The binder covers a largely hydrophobic patch of helices and loops, with acidic residues alongside, on a bacterial hydrogenase maturation protease. It is a 67-residue minibinder that meets this surface with two helices.

Target sequence: MARVLIVGYGNPLRGDDALGWHAAQQLSENIRRQDVEILTCHQLTPELAERLSRSERVIFIDAACVGVPGEVSQQRVSPAVSAAVDFTHHFDVPALLACTQILYGVCPQAVLCSVAAESFELTESLSPAVEAAVPELLERVYRLLE

Starting binder sequence: SNAEENKAVKFLIKKAVEYIMKIKKKGKDPKKWRRLAEKLLDRINREFAGNPEIQEYAKKEIAKLLQ

Predicted starting complex, target first:
Amino acid sequence: MARVLIVGYGNPLRGDDALGWHAAQQLSENIRRQDVEILTCHQLTPELAERLSRSERVIFIDAACVGVPGEVSQQRVSPAVSAAVDFTHHFDVPALLACTQILYGVCPQAVLCSVAAESFELTESLSPAVEAAVPELLERVYRLLE
Amino acid sequence: SNAEENKAVKFLIKKAVEYIMKIKKKGKDPKKWRRLAEKLLDRINREFAGNPEIQEYAKKEIAKLLQ
């Protein structure tokens, strides 16, 4: 029974947008706790709402499009909707939490851990600045699991 | 603006209904999607009690599940 859900998301063919996907893969290789479940996906969709509704906490991991490349950040997130969601045609974390709330009447405690991206070019490689940030990002996640 | 906020809420409702439709089409528990749809409408009516545009949109989208 997993009390904590970790969701790493991003497009592994779009440079630093793969950061969350890769971090979650690395966490899944190293964490052997029955109270932690780790998911990887390319993007956030409503299908995640049921799994979120059964979790006490969720840690999202992604690449941020603003900030100094390689900068690690961590923030609590609440459910919310904005016009930007409709324009981009992509769910962000606040929208997915809102979706979970209207579908299931509950919302887990949510934290978003991010690394500021340098590039979203069509490549499978992380930029040097973002790759260098992975150990600090993972340390932040491990501390949240304590 | 209210118009932009309403667009965002409608997008969320549309995606929630699309998800419920996928559950309906899988067909393994025919009452599961009905419970989700009923609860969704109840929550929208309560949370957006002062917003008839959103309430009517939700009724319209949820009606698609009934054929």

The binder's first helix lays Phe11, Leu12 and Lys15 against target Phe91, while its second helix meets target Ile102, Leu103 and Tyr104. All structures and binding effects described here are computed, not measured. Each trial alters the working design, the best binder so far, and its changes are kept only if predicted binding improves.

## Trial 1: position 12

Binder leucine 12, which touches target Val81, Phe91, Ala98, Cys99 and Ile102, changes to valine. With this change, binding is expected to stay level with the working design, so leucine remains. Val12 gives up target Val81 and Phe91 but reaches Ala95, and binder Ala16 gains target Ile102. These gains may offset the losses.

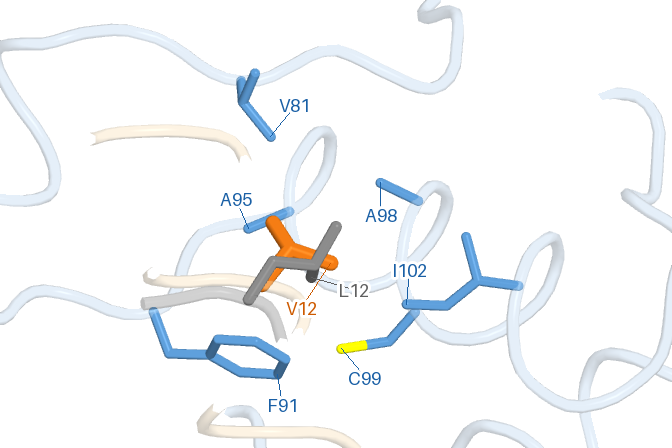
Leucine 12 to valine, with the old side chain gray, the new one orange, and target residues including Phe91, Ala95 and Ile102 blue. In every panel, a dashed line is a polar contact in that particular model; the description keeps to bonds found in a majority of the models.

## Trial 2: positions 4, 19 and 20

Here the binder changes are glutamate 4 to phenylalanine, tyrosine 19 to phenylalanine and isoleucine 20 to glutamate. Glu4 touches target Ala83, and Ile20 target Leu103. Tyr19 lies against target Pro46, Glu47, Leu103 and Tyr104, hydrogen bonding to the last. Predicted binding is greatly diminished, and the changes are dropped. The binder cannot be placed reliably, though losing the tyrosine hydroxyl and putting a charge beside target Leu103 are both plausible causes.

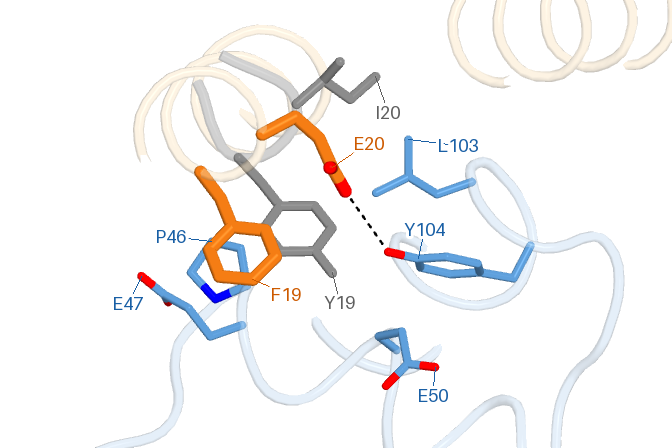
Tyrosine 19 to phenylalanine and isoleucine 20 to glutamate, with target Pro46, Glu47, Leu103 and Tyr104.

## Trial 3: position 40

On the binder's second helix, leucine 40 rests against target Ile102 and changes to alanine. Modelled in complex with the target, the variant is seemingly a stronger binder, and it becomes the working design. Ala40 still touches target Ile102, so the contacts do not explain the gain. Removing the branched side chain may let the helices settle more comfortably.

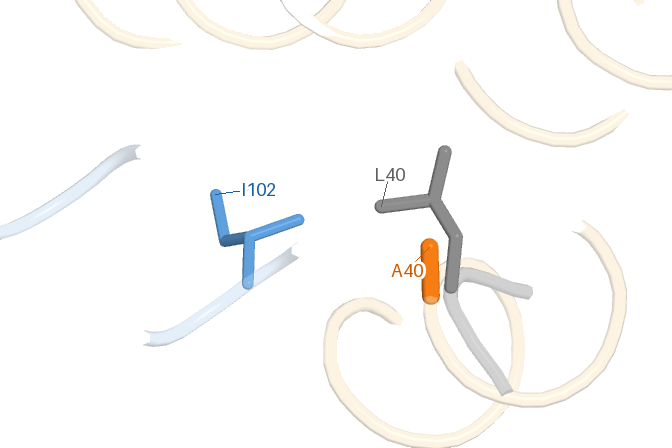
Leucine 40 to alanine, with target Ile102.

## Trial 4: positions 9, 16 and 36

The binder changes are valine 9 to isoleucine, alanine 16 to proline and leucine 36 to asparagine. Val9 grazes target Val81, Ala16 meets target Leu103, and Leu36 covers target Leu103 and Tyr104. The prediction is that this variant binds far less strongly, and it is discarded. No dependable arrangement of the complex emerges. Proline may disrupt the first helix, and polar asparagine probably replaces leucine poorly.

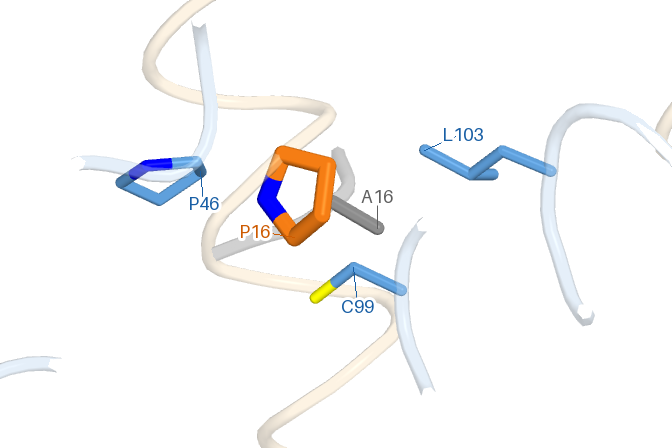
Alanine 16 to proline, with target Pro46, Cys99 and Leu103.

## Trial 5: positions 5, 8 and 23

Binder glutamate 5 changes to tyrosine, alanine 8 to lysine and isoleucine 23 to leucine. Only Ala8 has a steady partner, target Ser82. Once these changes are made, binding is expected to stay about level, and none is kept. Lys8 stretches along target Val81, Ser82 and Ala83, Tyr5 brushes target Val81, and Leu23 makes no lasting contact. Extra contact at this edge appears to add little.

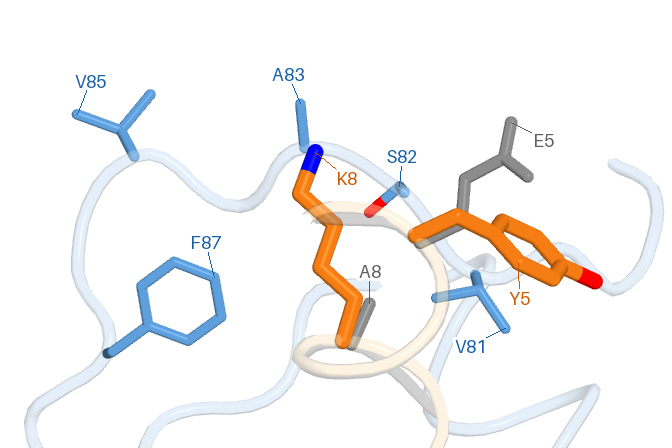
Alanine 8 to lysine and glutamate 5 to tyrosine, with target Val81, Ser82 and Ala83.

## Trial 6: positions 4, 40 and 44

This trial examines binder glutamate 4 to lysine, alanine 40 to phenylalanine and isoleucine 44 to tyrosine. Glu4 has no steady contact in the working design, while Ala40 and Ile44 both meet target Ile102. Computed binding is sharply diminished, and the changes are dropped. The binder's placement is uncertain, but two aromatic rings may crowd the space around target Ile102.

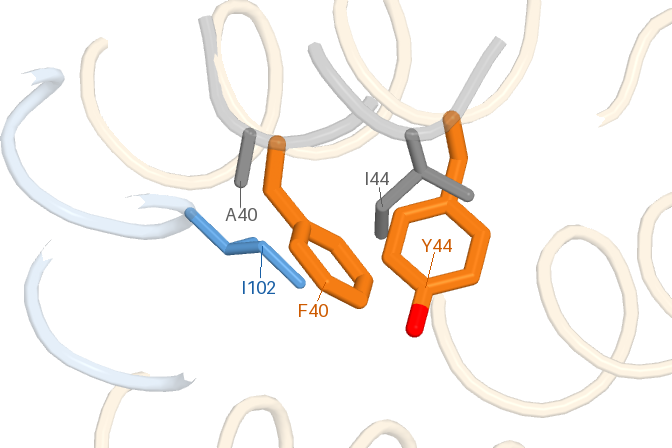
Alanine 40 to phenylalanine and isoleucine 44 to tyrosine, with target Ile102.

## Trial 7: positions 36, 40 and 43

Binder leucine 36 changes to tryptophan, alanine 40 to leucine and arginine 43 to tryptophan. Leu36 and Ala40 cover the target from Ile102 to Tyr104. Arg43 hydrogen bonds to the backbone of target Ile102 and Leu103 and also touches Tyr104 and Gly105. As modelled, the variant is a much weaker binder and is set aside.

Trp36 keeps leucine's partners and bonds to the backbone of target Leu103, but Trp43 only rests on target Ile102, which Leu40 scarcely reaches. Binder Leu12 also loses target Ala98, Cys99 and Ile102. Arginine suits the exposed carbonyls at the end of a helix, so its removal probably contributes.

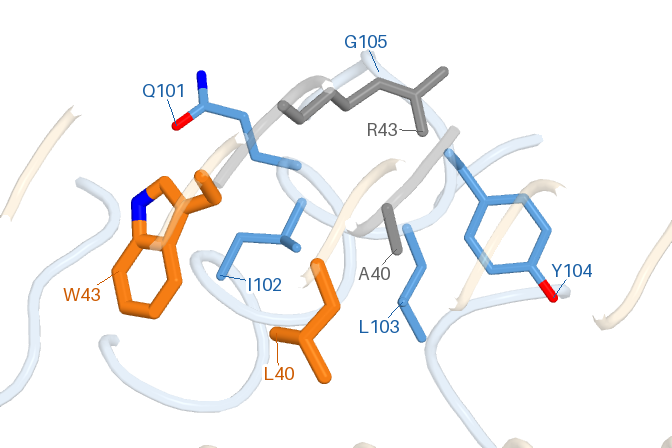
Arginine 43 to tryptophan and alanine 40 to leucine, with target Gln101 through Gly105.

## Trial 8: positions 4, 12 and 22

The binder changes are glutamate 4 to aspartate, leucine 12 to phenylalanine and lysine 22 to arginine. Glu4 lacks a steady partner, Leu12 touches target Phe91, Ala98, Cys99 and Ile102, and Lys22 forms a salt bridge with target Glu47. It seems from the prediction that the variant binds about as strongly as the working design, which stands.

Asp4 stays free, Arg22 preserves the bridge, and Phe12 adds target Val81. However, binder Phe11, Ala16 and Ala40 lose target Phe91, Leu103 and Ile102 respectively, perhaps cancelling that gain.

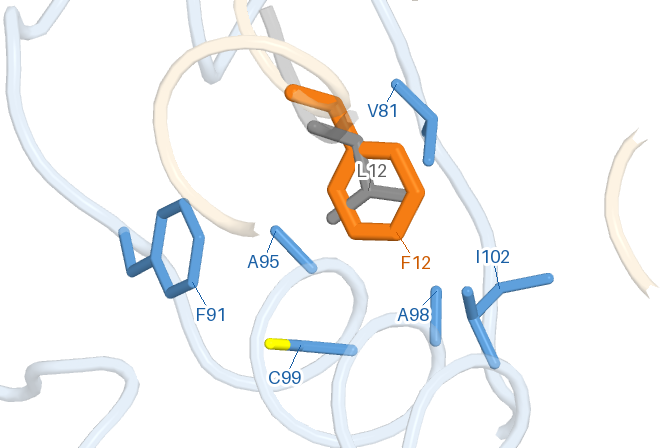
Leucine 12 to phenylalanine, with target Val81, Phe91, Ala98, Cys99 and Ile102.

## Trial 9: positions 15, 43 and 44

Binder lysine 15 changes to threonine, arginine 43 to phenylalanine and isoleucine 44 to serine. Lys15 lies on target Phe91, Arg43 bonds to the target backbone, and Ile44 touches target Ile102. With these changes, binding is expected to decrease steeply, and none is kept.

Thr15 adds target Pro46, but Phe43 meets target Gln101 and Ile102 without hydrogen bonds, and Ser44 disengages. Binder Phe11 and Leu12 lose target Phe91, and Tyr19 loses its packing against target Tyr104. A looser second helix may unsettle the first.

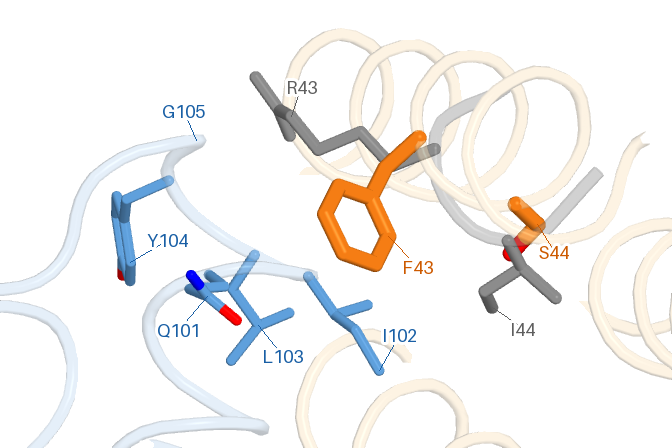
Arginine 43 to phenylalanine and isoleucine 44 to serine, with target Gln101 through Gly105.

## Trial 10: position 47

Here the binder's own glutamate 47, a second-helix residue without steady target contact, changes to methionine. Predicted binding is essentially unaffected, so glutamate stays. Met47 reaches target Ile102, but that side chain already has several binder neighbours and may offer little more surface to bury.

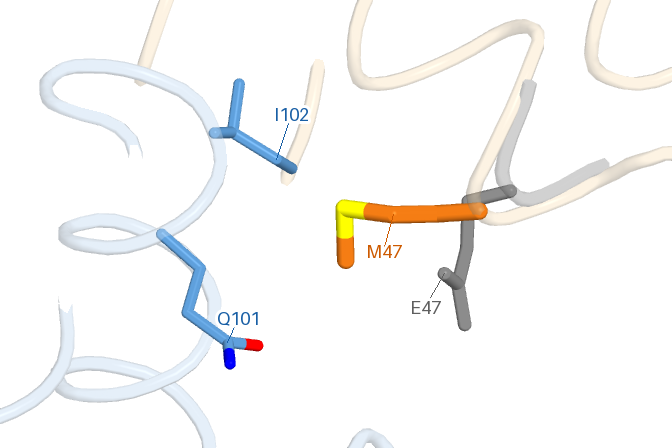
Binder glutamate 47 to methionine, with target Gln101 and Ile102.

## Trial 11: positions 4, 36 and 40

Binder glutamate 4 changes to glutamine, leucine 36 to isoleucine and alanine 40 to leucine. Glu4 is free, Leu36 touches target Leu103 and Tyr104, and Ala40 touches target Ile102. Modelled with the target, the variant is seemingly a weaker binder and is not retained. Gln4 skims target Ala83, Ile36 loses target Leu103, and Leu40 keeps target Ile102. Reversing the change from trial 3 probably contributes, as may the reduced packing at position 36.

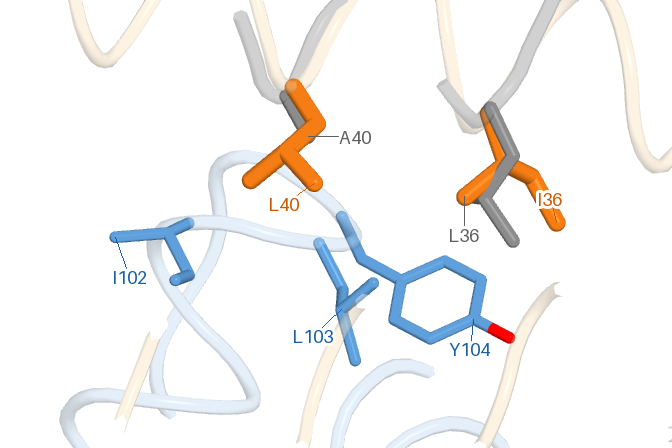
Leucine 36 to isoleucine and alanine 40 to leucine, with target Ile102, Leu103 and Tyr104.

## Trial 12: positions 12, 22 and 40

The binder changes are leucine 12 to tryptophan, lysine 22 to tyrosine and alanine 40 to valine. Leu12 sits among target Phe91, Ala98, Cys99 and Ile102, Lys22 pairs with target Glu47, and Ala40 meets target Ile102. The variant is predicted to bind far less strongly and is discarded. Its position on the target is unresolved. Tryptophan may overfill a site that accepts phenylalanine, tyrosine cannot form the salt bridge, and valine favors helices less than alanine does.

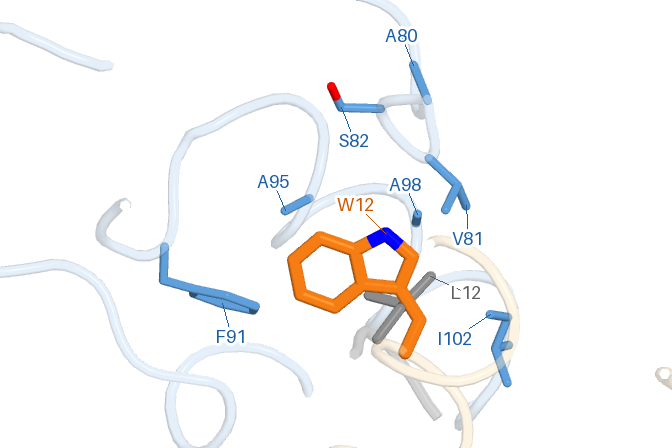
Leucine 12 to tryptophan, with target Val81, Phe91, Ala95, Ala98 and Ile102.

## Trial 13: positions 8, 40 and 43

Binder alanine 8 changes to glutamate, alanine 40 to leucine and arginine 43 to lysine. The alanines touch target Ser82 and Ile102 respectively, and Arg43 bonds to the target backbone. Once all three are replaced, binding is expected to fall greatly, so the working design stands. No reliable contacts can be read. Lysine keeps the charge but may not reproduce arginine's hydrogen bonds, and the return of Leu40 or the new charge at position 8 could add to the loss.

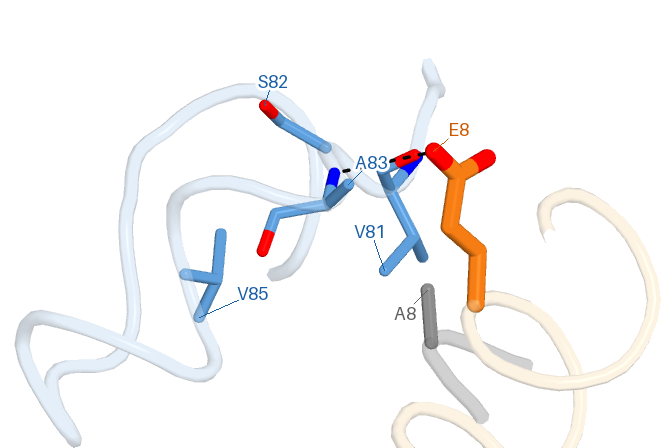
Alanine 8 to glutamate, with target Val81, Ser82, Ala83 and Val85.

## Trial 14: positions 16, 22 and 40

This trial examines binder alanine 16 to methionine, lysine 22 to arginine and alanine 40 to methionine. Their respective target partners are Leu103, Glu47 and Ile102. Predicted binding is enhanced, and all three changes enter the working design.

Met16 spans target Cys99, Ile102 and Leu103, Arg22 holds the salt bridge, and Met40 lightly brushes target Ile102 and Leu103. Binder Leu12 trades target Ala98 and Ile102 for Ala95. The flexible, nonpolar reach of Met16 is a plausible source of the gain, although no variant isolates it.

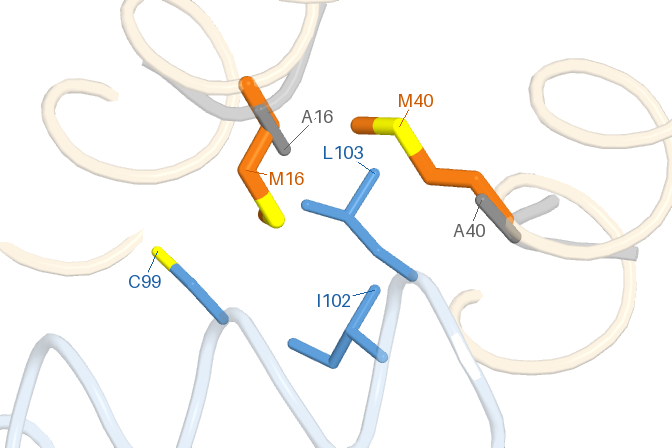
Alanine 16 to methionine and alanine 40 to methionine, with target Cys99, Ile102 and Leu103.

## Trial 15: position 2

Binder asparagine 2, at the start of the first helix and without steady target contact, changes to glutamine. In the modelled complex the variant is seemingly no different as a binder, and asparagine stays. Gln2 likewise finds no partner, which probably explains the result.

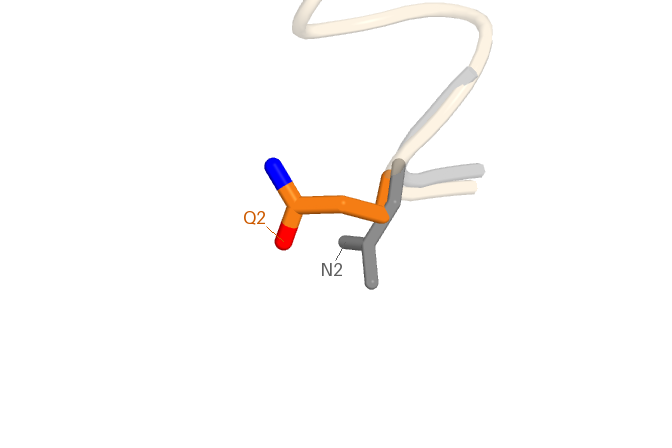
Asparagine 2 to glutamine, with no target residue near enough to be drawn.

## Trial 16: positions 12, 15 and 36

The binder changes are leucine 12 to isoleucine, lysine 15 to leucine and leucine 36 to tyrosine. Leu12 touches target Phe91, Ala95 and Cys99, Lys15 target Phe91, and Leu36 target Leu103 and Tyr104. It seems from the prediction that the variant binds far less strongly, and it is dropped.

Ile12 gains target Val81 but loses Ala95 and Cys99, while Leu15 stays on target Phe91. Tyr36 loses target Leu103, which binder Met40 now meets more fully. Binder Phe11 and Tyr19 no longer nestle against target Phe91 and Tyr104 respectively. The new side chains are all largely hydrophobic, so the difficulty may lie in their shapes.

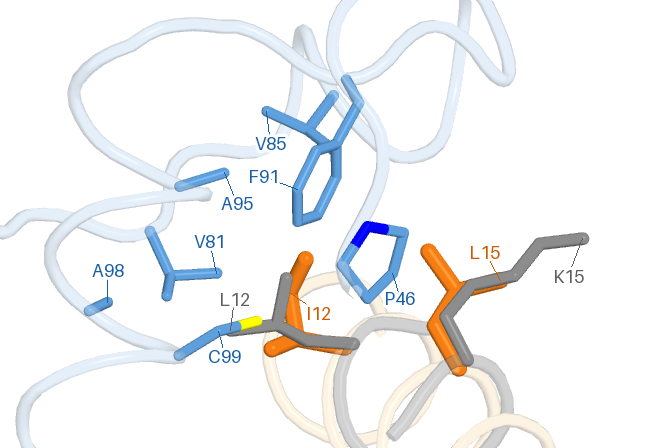
Leucine 12 to isoleucine and lysine 15 to leucine, with target Val81, Phe91, Ala95 and Cys99.

## What the target wants from a binder

The best design overall comes from trial 14 and is predicted to bind more strongly than the start, with a confidently modelled interface. Its net changes are alanine 16 to methionine, lysine 22 to arginine and leucine 40 to methionine.

Final binder sequence: SNAEENKAVKFLIKKMVEYIMRIKKKGKDPKKWRRLAEKMLDRINREFAGNPEIQEYAKKEIAKLLQ

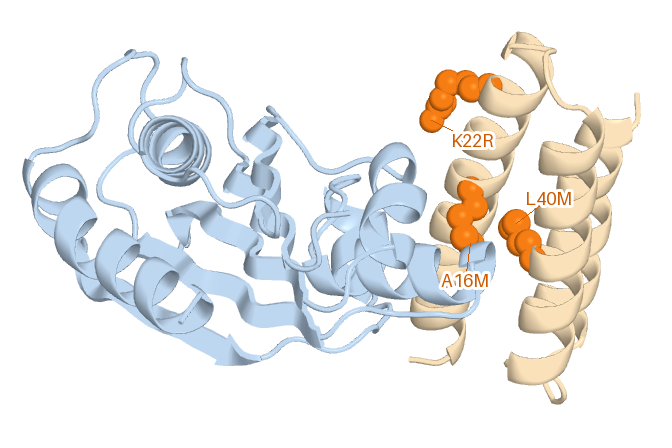
The final complex, with the target pale blue, the binder pale orange and the side chains that differ from the start as orange spheres.

The predictions favor well-fitted nonpolar cover for target Phe91 and the helix bearing Cys99, Ile102 and Leu103. Binder Phe11, Leu12 and the hydrocarbon stem of Lys15 surround the phenylalanine, while Met16, Ile20, Leu36 and Ile44 cover the helix. Position 12 also tolerates valine or phenylalanine. At position 40, alanine fares better than leucine, and methionine is accommodated alongside Met16 and Arg22.

Around this core, the favored designs keep binder Arg43 bonded to the target backbone, Tyr19 bonded to target Tyr104, and lysine or arginine at position 22 opposite target Glu47. In the final model, binder Lys32 also pairs with target Glu50. Added contacts from binder positions 5, 8 and 47 bring no clear predicted benefit.

The predictions discourage replacing binder Arg43, Tyr19 or Leu36, putting proline in the first helix or a charge at position 20, and introducing tryptophan at 12 or aromatic rings at 40 and 44. Each of these cautions rests on changes made in combination, so the cost of any single one remains an inference.